Student: A phenylalanine on one of the target's strands stands out, with a binder helix lying against it. The target is a Staphylococcus peroxiredoxin: MIEHDFYVKTHWEGGRNATGQISADHLNHEFSIPSELNGRGVGTNPDELLISAASGCITISLAATLERARLTFSKLIVNSKGTASLKDGLFKMEKIVHEPFIYVKTPSQKEKIENKINRLIKISDQNCMVSNSLRHNVKILIYPQVILE

The starting design is a 92-residue minibinder: NELPTPEERKEFLEQAAERAKEVWKELKKNNPELASGIKDEEEAAFLVAKRVSLEGRPYSPEEIAEIARKIAEKKLERKEAGLDNPFPVRDQ

What holds them together?

Tutor: That residue is the target's Phe91. The binder's third helix covers it and the target's Leu37, while the first helix reaches the target's Asp88 and the fourth its Glu36. All structures and binding changes here are computed, with nothing measured in a lab.

Student: Does the mutant with serine 53 to threonine and arginine 90 to lysine bind less or more avidly?

Tutor: Less avidly, by prediction. Thr53 meets the target's Phe91 as serine did, and Lys90, in the binder's tail loop, only grazes the target's Ile77, where arginine had no steady partner. These contacts don't explain the loss. The start remains our working design.

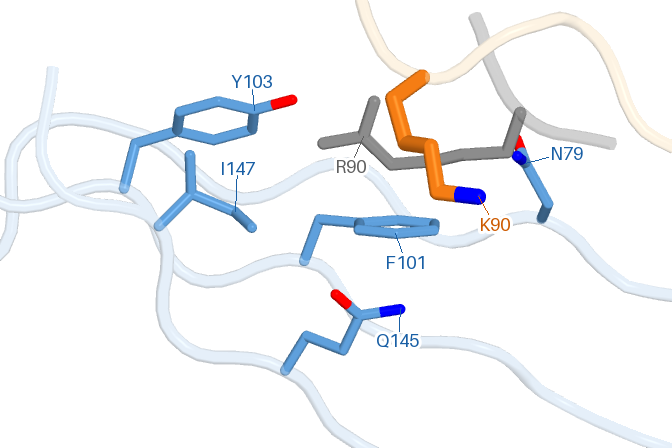
Arginine 90 to lysine near the target's Asn79, Phe101 and Tyr103, with the old side chain gray, the new orange and target residues blue. These views use one predicted model apiece and draw its polar contacts as dashes; some don't hold up in repeat predictions, and the text doesn't count them.

Student: Are lysine 10 to arginine and leucine 13 to valine worth it?

Tutor: Not for binding; no change is expected. In the first helix, Arg10 adds contact with the target's Leu90 but lacks lysine's salt bridge to Asp88. Val13 keeps the target's Gly89 and adds Leu86 and Phe91. Gains and losses may cancel.

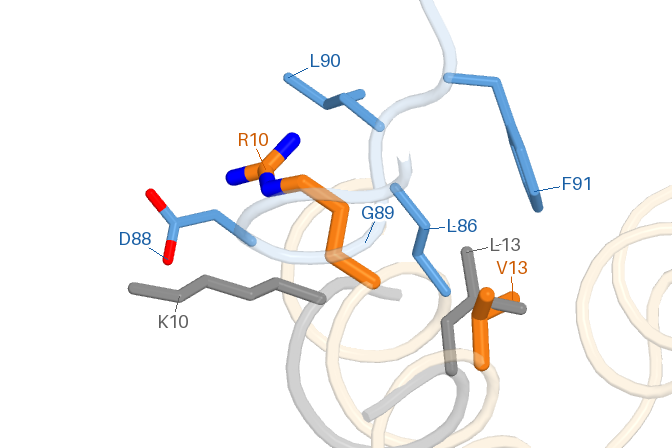
Lysine 10 to arginine and leucine 13 to valine, with the target's Leu86, Asp88 and Phe91.

Student: Do phenylalanine 46 to valine, alanine 49 to tyrosine and glutamine 92 to asparagine make an improvement?

Tutor: No, a large predicted step backward, with no reliable bound arrangement. Phe46 had covered the target's Ala84, Ser85 and Phe91, Ala49 had skimmed Leu86 and Phe91, and the terminal Gln92 had no steady partner. Lost cover or crowding could be responsible.

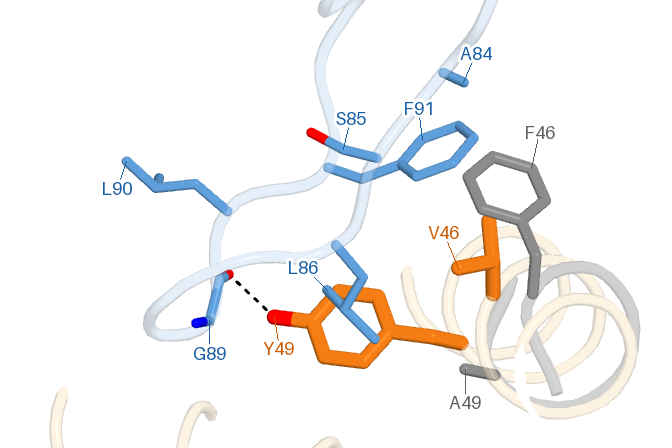
Phenylalanine 46 to valine and alanine 49 to tyrosine, with the target's Ala84, Leu86 and Phe91.

Student: Would leucine 13 to isoleucine with lysine 50 to alanine be a step backward?

Tutor: Yes, modelled binding worsens. Ile13 trades the target's Gly89 for Leu86 and Phe91. Ala50 still meets the target's Leu37 and Phe91, but a methyl presumably covers them less well than lysine's long chain. Either edit could be the cause.

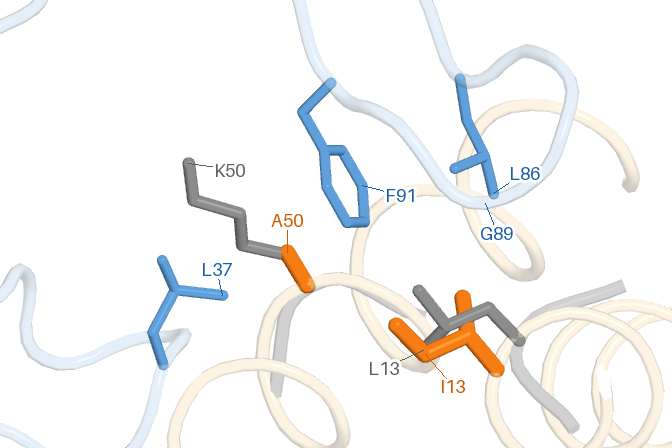
Leucine 13 to isoleucine and lysine 50 to alanine, with the target's Leu37, Leu86 and Phe91.

Student: How do phenylalanine 46 to isoleucine, lysine 50 to tryptophan and lysine 75 to histidine change affinity?

Tutor: They are predicted to lower it. Ile46 exchanges the target's Ala84 for Leu86, Trp50 spreads onto its Asp47 and Ala84, and His75 adds a hydrogen bond to its Glu36 backbone. But the binder's Leu54 leaves Leu37 and its Lys74 leaves Glu36, suggesting a disturbed fit.

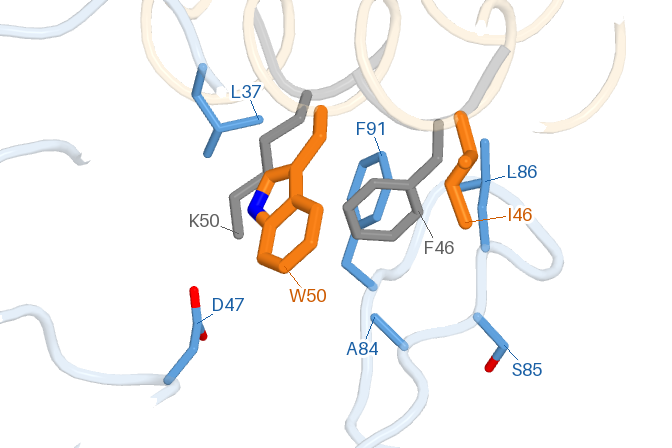
Phenylalanine 46 to isoleucine and lysine 50 to tryptophan, with the target's Leu37, Asp47 and Phe91.

Student: Does alanine 49 to threonine bind less or more avidly than the working design?

Tutor: Far less avidly in the prediction, which finds no trustworthy placement. Alanine only brushes the target's Leu86 and Phe91, yet this edit alone is enough. I infer there is little room here, which would also fit the tyrosine mutant.

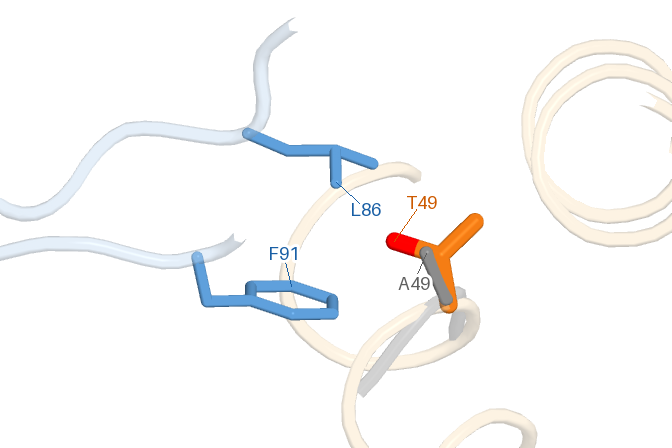
Alanine 49 to threonine, with the target's Leu86 and Phe91.

Student: Is isoleucine 71 to asparagine worth it?

Tutor: Probably not; binding is predicted to fall. Both side chains only graze the target's Glu36, but the binder's Lys74 now loses that glutamate. A nonpolar residue may help seat the fourth helix.

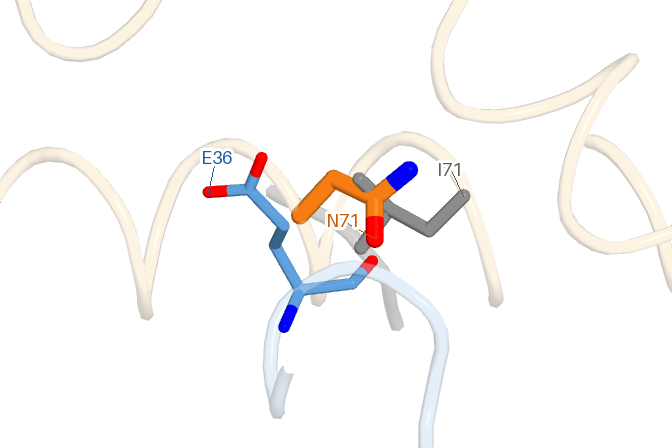
Isoleucine 71 to asparagine, with the target's Glu36.

Student: Is the mutant with leucine 47 to valine, leucine 54 to phenylalanine and phenylalanine 87 to valine an improvement?

Tutor: No, it's a predicted step backward. Position 47 moves from skimming the target's Leu37 to touching Glu36, and Val87 settles closer on the target's Asn79. Phe54 leaves Leu37 for the target's Ile33. Uncovering that leucine may cost, though no edit is isolated.

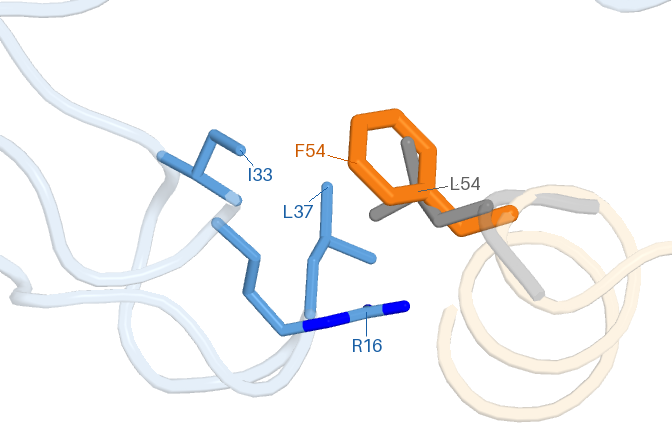
Leucine 54 to phenylalanine, with the target's Arg16, Ile33 and Leu37.

Student: Would phenylalanine 46 to tyrosine with isoleucine 71 to valine set the binder back?

Tutor: No, it's a predicted step forward, and both edits enter the working design. Tyr46 keeps the ring against the target's Ala84, Ser85 and Phe91, and Val71 still just brushes Glu36. Nearby, the binder's Lys74 gains the target's Ser35, and its Arg78 forms a salt bridge with Glu36.

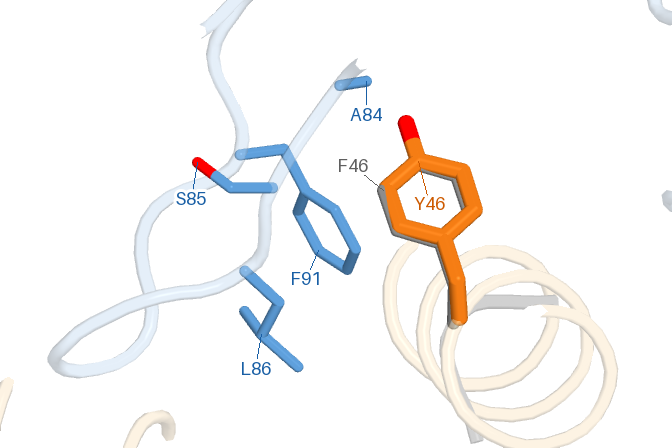
Phenylalanine 46 to tyrosine, with the target's Ala84, Ser85 and Phe91.

Student: What do glutamate 42 to asparagine, arginine 51 to tryptophan and phenylalanine 87 to tyrosine do to affinity?

Tutor: They are predicted to raise it, so all are carried forward. Position 42 has no steady partner either way, and Tyr87 stays on the target's Asn79. Trp51 keeps arginine's contacts with the target's Leu37 and Asn38 and adds Glu36. Its broad ring plausibly suits that loop, although the binder's Arg78 loses its salt bridge.

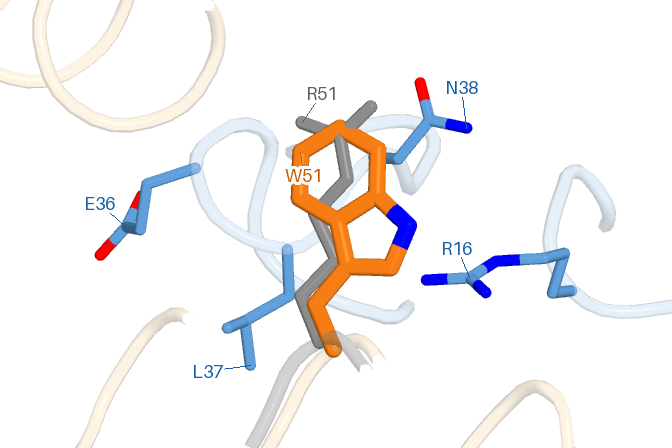
Arginine 51 to tryptophan, with the target's Glu36, Leu37 and Asn38.

Student: With tryptophan 24 to tyrosine and tyrosine 87 to phenylalanine, is binding less or more avid?

Tutor: About equally avid, as modelled, so neither is kept. Position 24 makes no steady target contact, and either ring at 87 rests on the target's Asn79. That hydroxyl seems dispensable, hinting that the previous gain came from position 51 or 42.

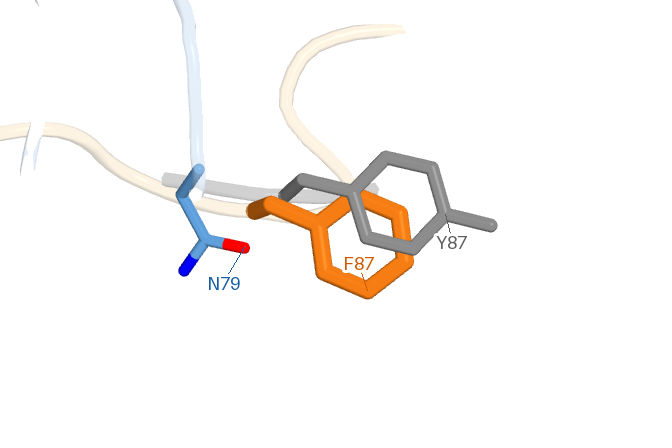
Tyrosine 87 to phenylalanine, with the target's Asn79.

Student: Is isoleucine 64 to leucine worth making?

Tutor: Not for binding; no change is expected. Neither side chain has a steady target contact from this spot in the fourth helix. The binder's Arg90 gains a salt bridge to the target's Glu99, without evident benefit.

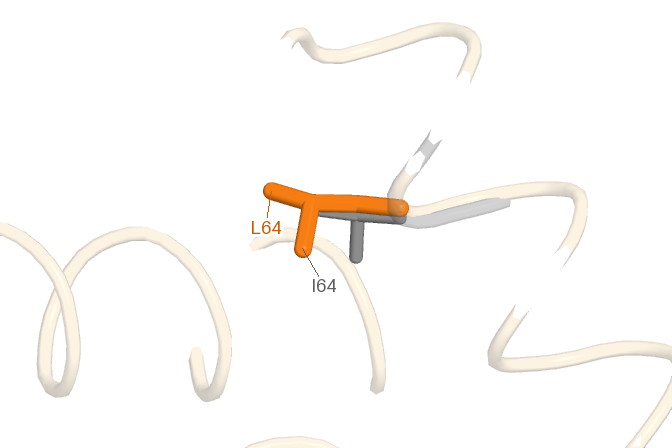
Isoleucine 64 to leucine, with no target residue close enough to draw.

Student: Does tyrosine 46 to phenylalanine with serine 53 to valine improve on the working design?

Tutor: No, predicted binding slips backward. Both positions keep their target partners, including Phe91, so the contacts offer no explanation. Each edit removes a hydroxyl, and this mutant cannot separate them.

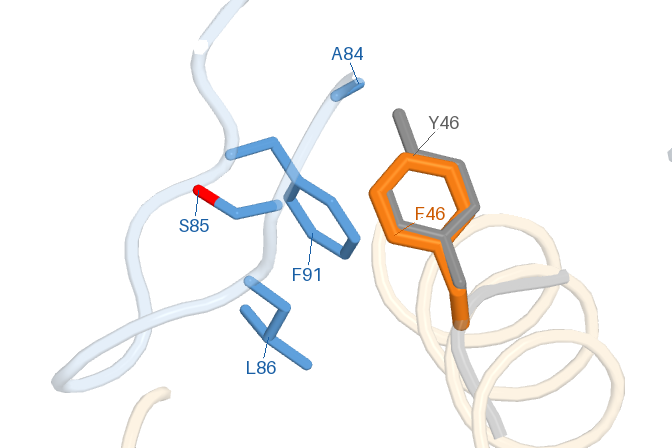
Tyrosine 46 to phenylalanine, with the target's Ala84, Ser85 and Phe91.

Student: Would glutamate 55 to aspartate with valine 71 to phenylalanine be a step backward?

Tutor: Yes, computed binding worsens greatly. Asp55 retains the salt bridge to the target's Arg16 but no longer lies against it. Phe71 presses onto the target's Glu36 and Leu37, while the binder's Leu54, Lys74 and Lys75 lose their hold there. The ring may wedge the helices away.

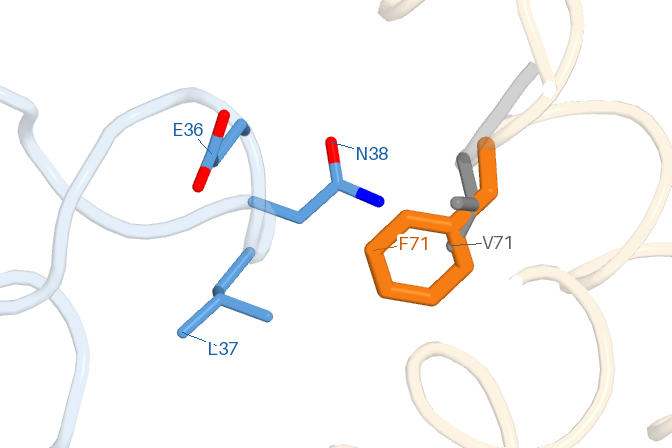
Valine 71 to phenylalanine, with the target's Glu36, Leu37 and Asn38.

Student: How does affinity respond to tyrosine 46 to leucine, tryptophan 51 to glutamine and valine 89 to leucine?

Tutor: It is predicted to drop sharply. Leu46 keeps its target neighbours and adds Leu86, but offers no flat ring. Gln51 retains only the target's Leu37. Val89 had nestled among the target's Asn79, Ser80, Lys81 and Val97, whereas Leu89 merely grazes Asn79, and the tail's bonds to Glu99 and Lys81 vanish. Any of these could contribute.

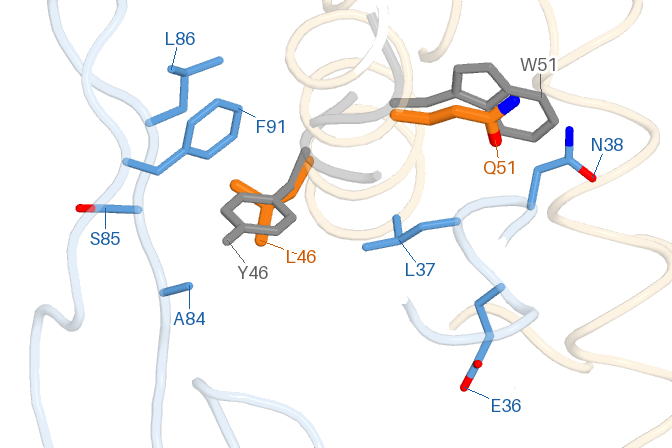
Tyrosine 46 to leucine and tryptophan 51 to glutamine, with the target's Leu37, Asn38 and Phe91.

Student: Does the mutant with alanine 49 to glycine and glutamate 55 to valine bind less or more avidly?

Tutor: About equally, the prediction says, so the working design stands. Gly49 loosens contact with the target's Phe91, and Val55 touches the target's Arg16 without a salt bridge. Position 49 apparently tolerates shrinking, and that charge pair looks optional.

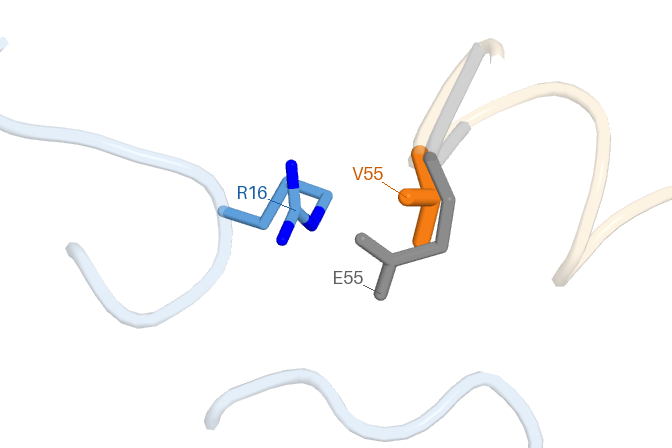
Glutamate 55 to valine, with the target's Arg16.

Student: What about proline 86 to lysine? Worth it?

Tutor: Probably, yes. A gain in binding is predicted, and it joins the working design. Neither residue steadily touches the target. The binder's Arg90 gains the salt bridge to the target's Glu99, but that also appeared with Leu64 to no effect. Perhaps removing proline lets the tail settle better; the contacts leave it open.

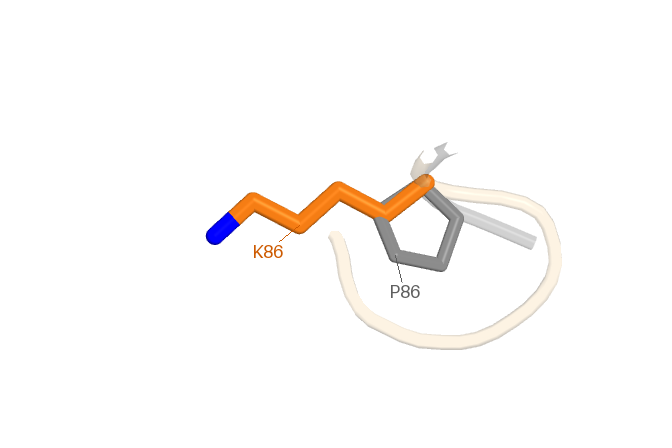
Proline 86 to lysine, with no target residue close enough to draw.

Student: Is tyrosine 46 to phenylalanine by itself an improvement?

Tutor: No, it's a predicted step backward, so tyrosine stays. Both rings meet the target's Ala84, Ser85 and Phe91. This isolates the hydroxyl as helpful, though no hydrogen bond to the target accounts for it.

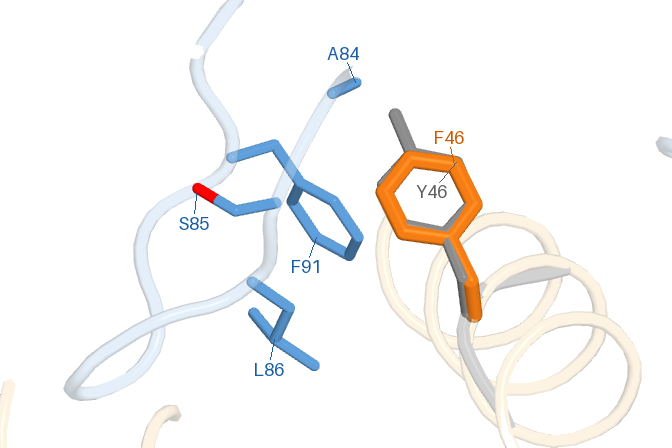
Tyrosine 46 to phenylalanine, with the target's Ala84, Ser85 and Phe91.

Student: Which design comes out best overall?

Tutor: The one carrying Asn42, Tyr46, Trp51, Val71, Lys86 and Tyr87. It is predicted to bind far better than the start, with a confidently modelled interface: NELPTPEERKEFLEQAAERAKEVWKELKKNNPELASGIKDENEAAYLVAKWVSLEGRPYSPEEIAEIARKVAEKKLERKEAGLDNKYPVRDQ

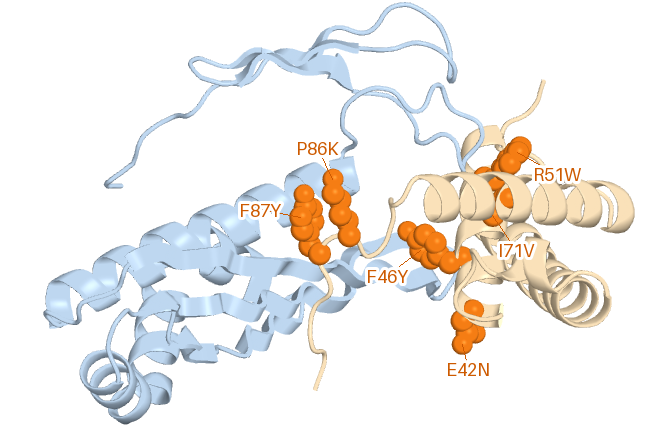
The final complex, with the target pale blue, the binder pale orange and side chains that differ from the start as orange spheres.

Student: So what does this target want from a binder?

Tutor: The predictions favor a third helix fitted closely over the target's Phe91 and Leu37, with tyrosine at binder position 46 and a tiny residue at 49. Less certainly, since those edits came in groups, they favor lysine at 50, tryptophan at 51, serine at 53 and leucine at 54.

The best model also places the binder's Lys74, Lys75 and Arg78 around the target's Glu36, and its Lys10 against Asp88. The tail lies along the target's strands, with Val89 tucked beside Val97, Arg90 paired with Glu99, and Asp91 with Lys81 and Lys95. Lysine is favored over proline at binder position 86.

The predictions argue against enlarging position 49, giving up the tyrosine at 46, or placing asparagine, and probably a bulky ring, at 71. Extra contacts or salt bridges alone are a poor guide, since several mutants gain them and still lose predicted affinity.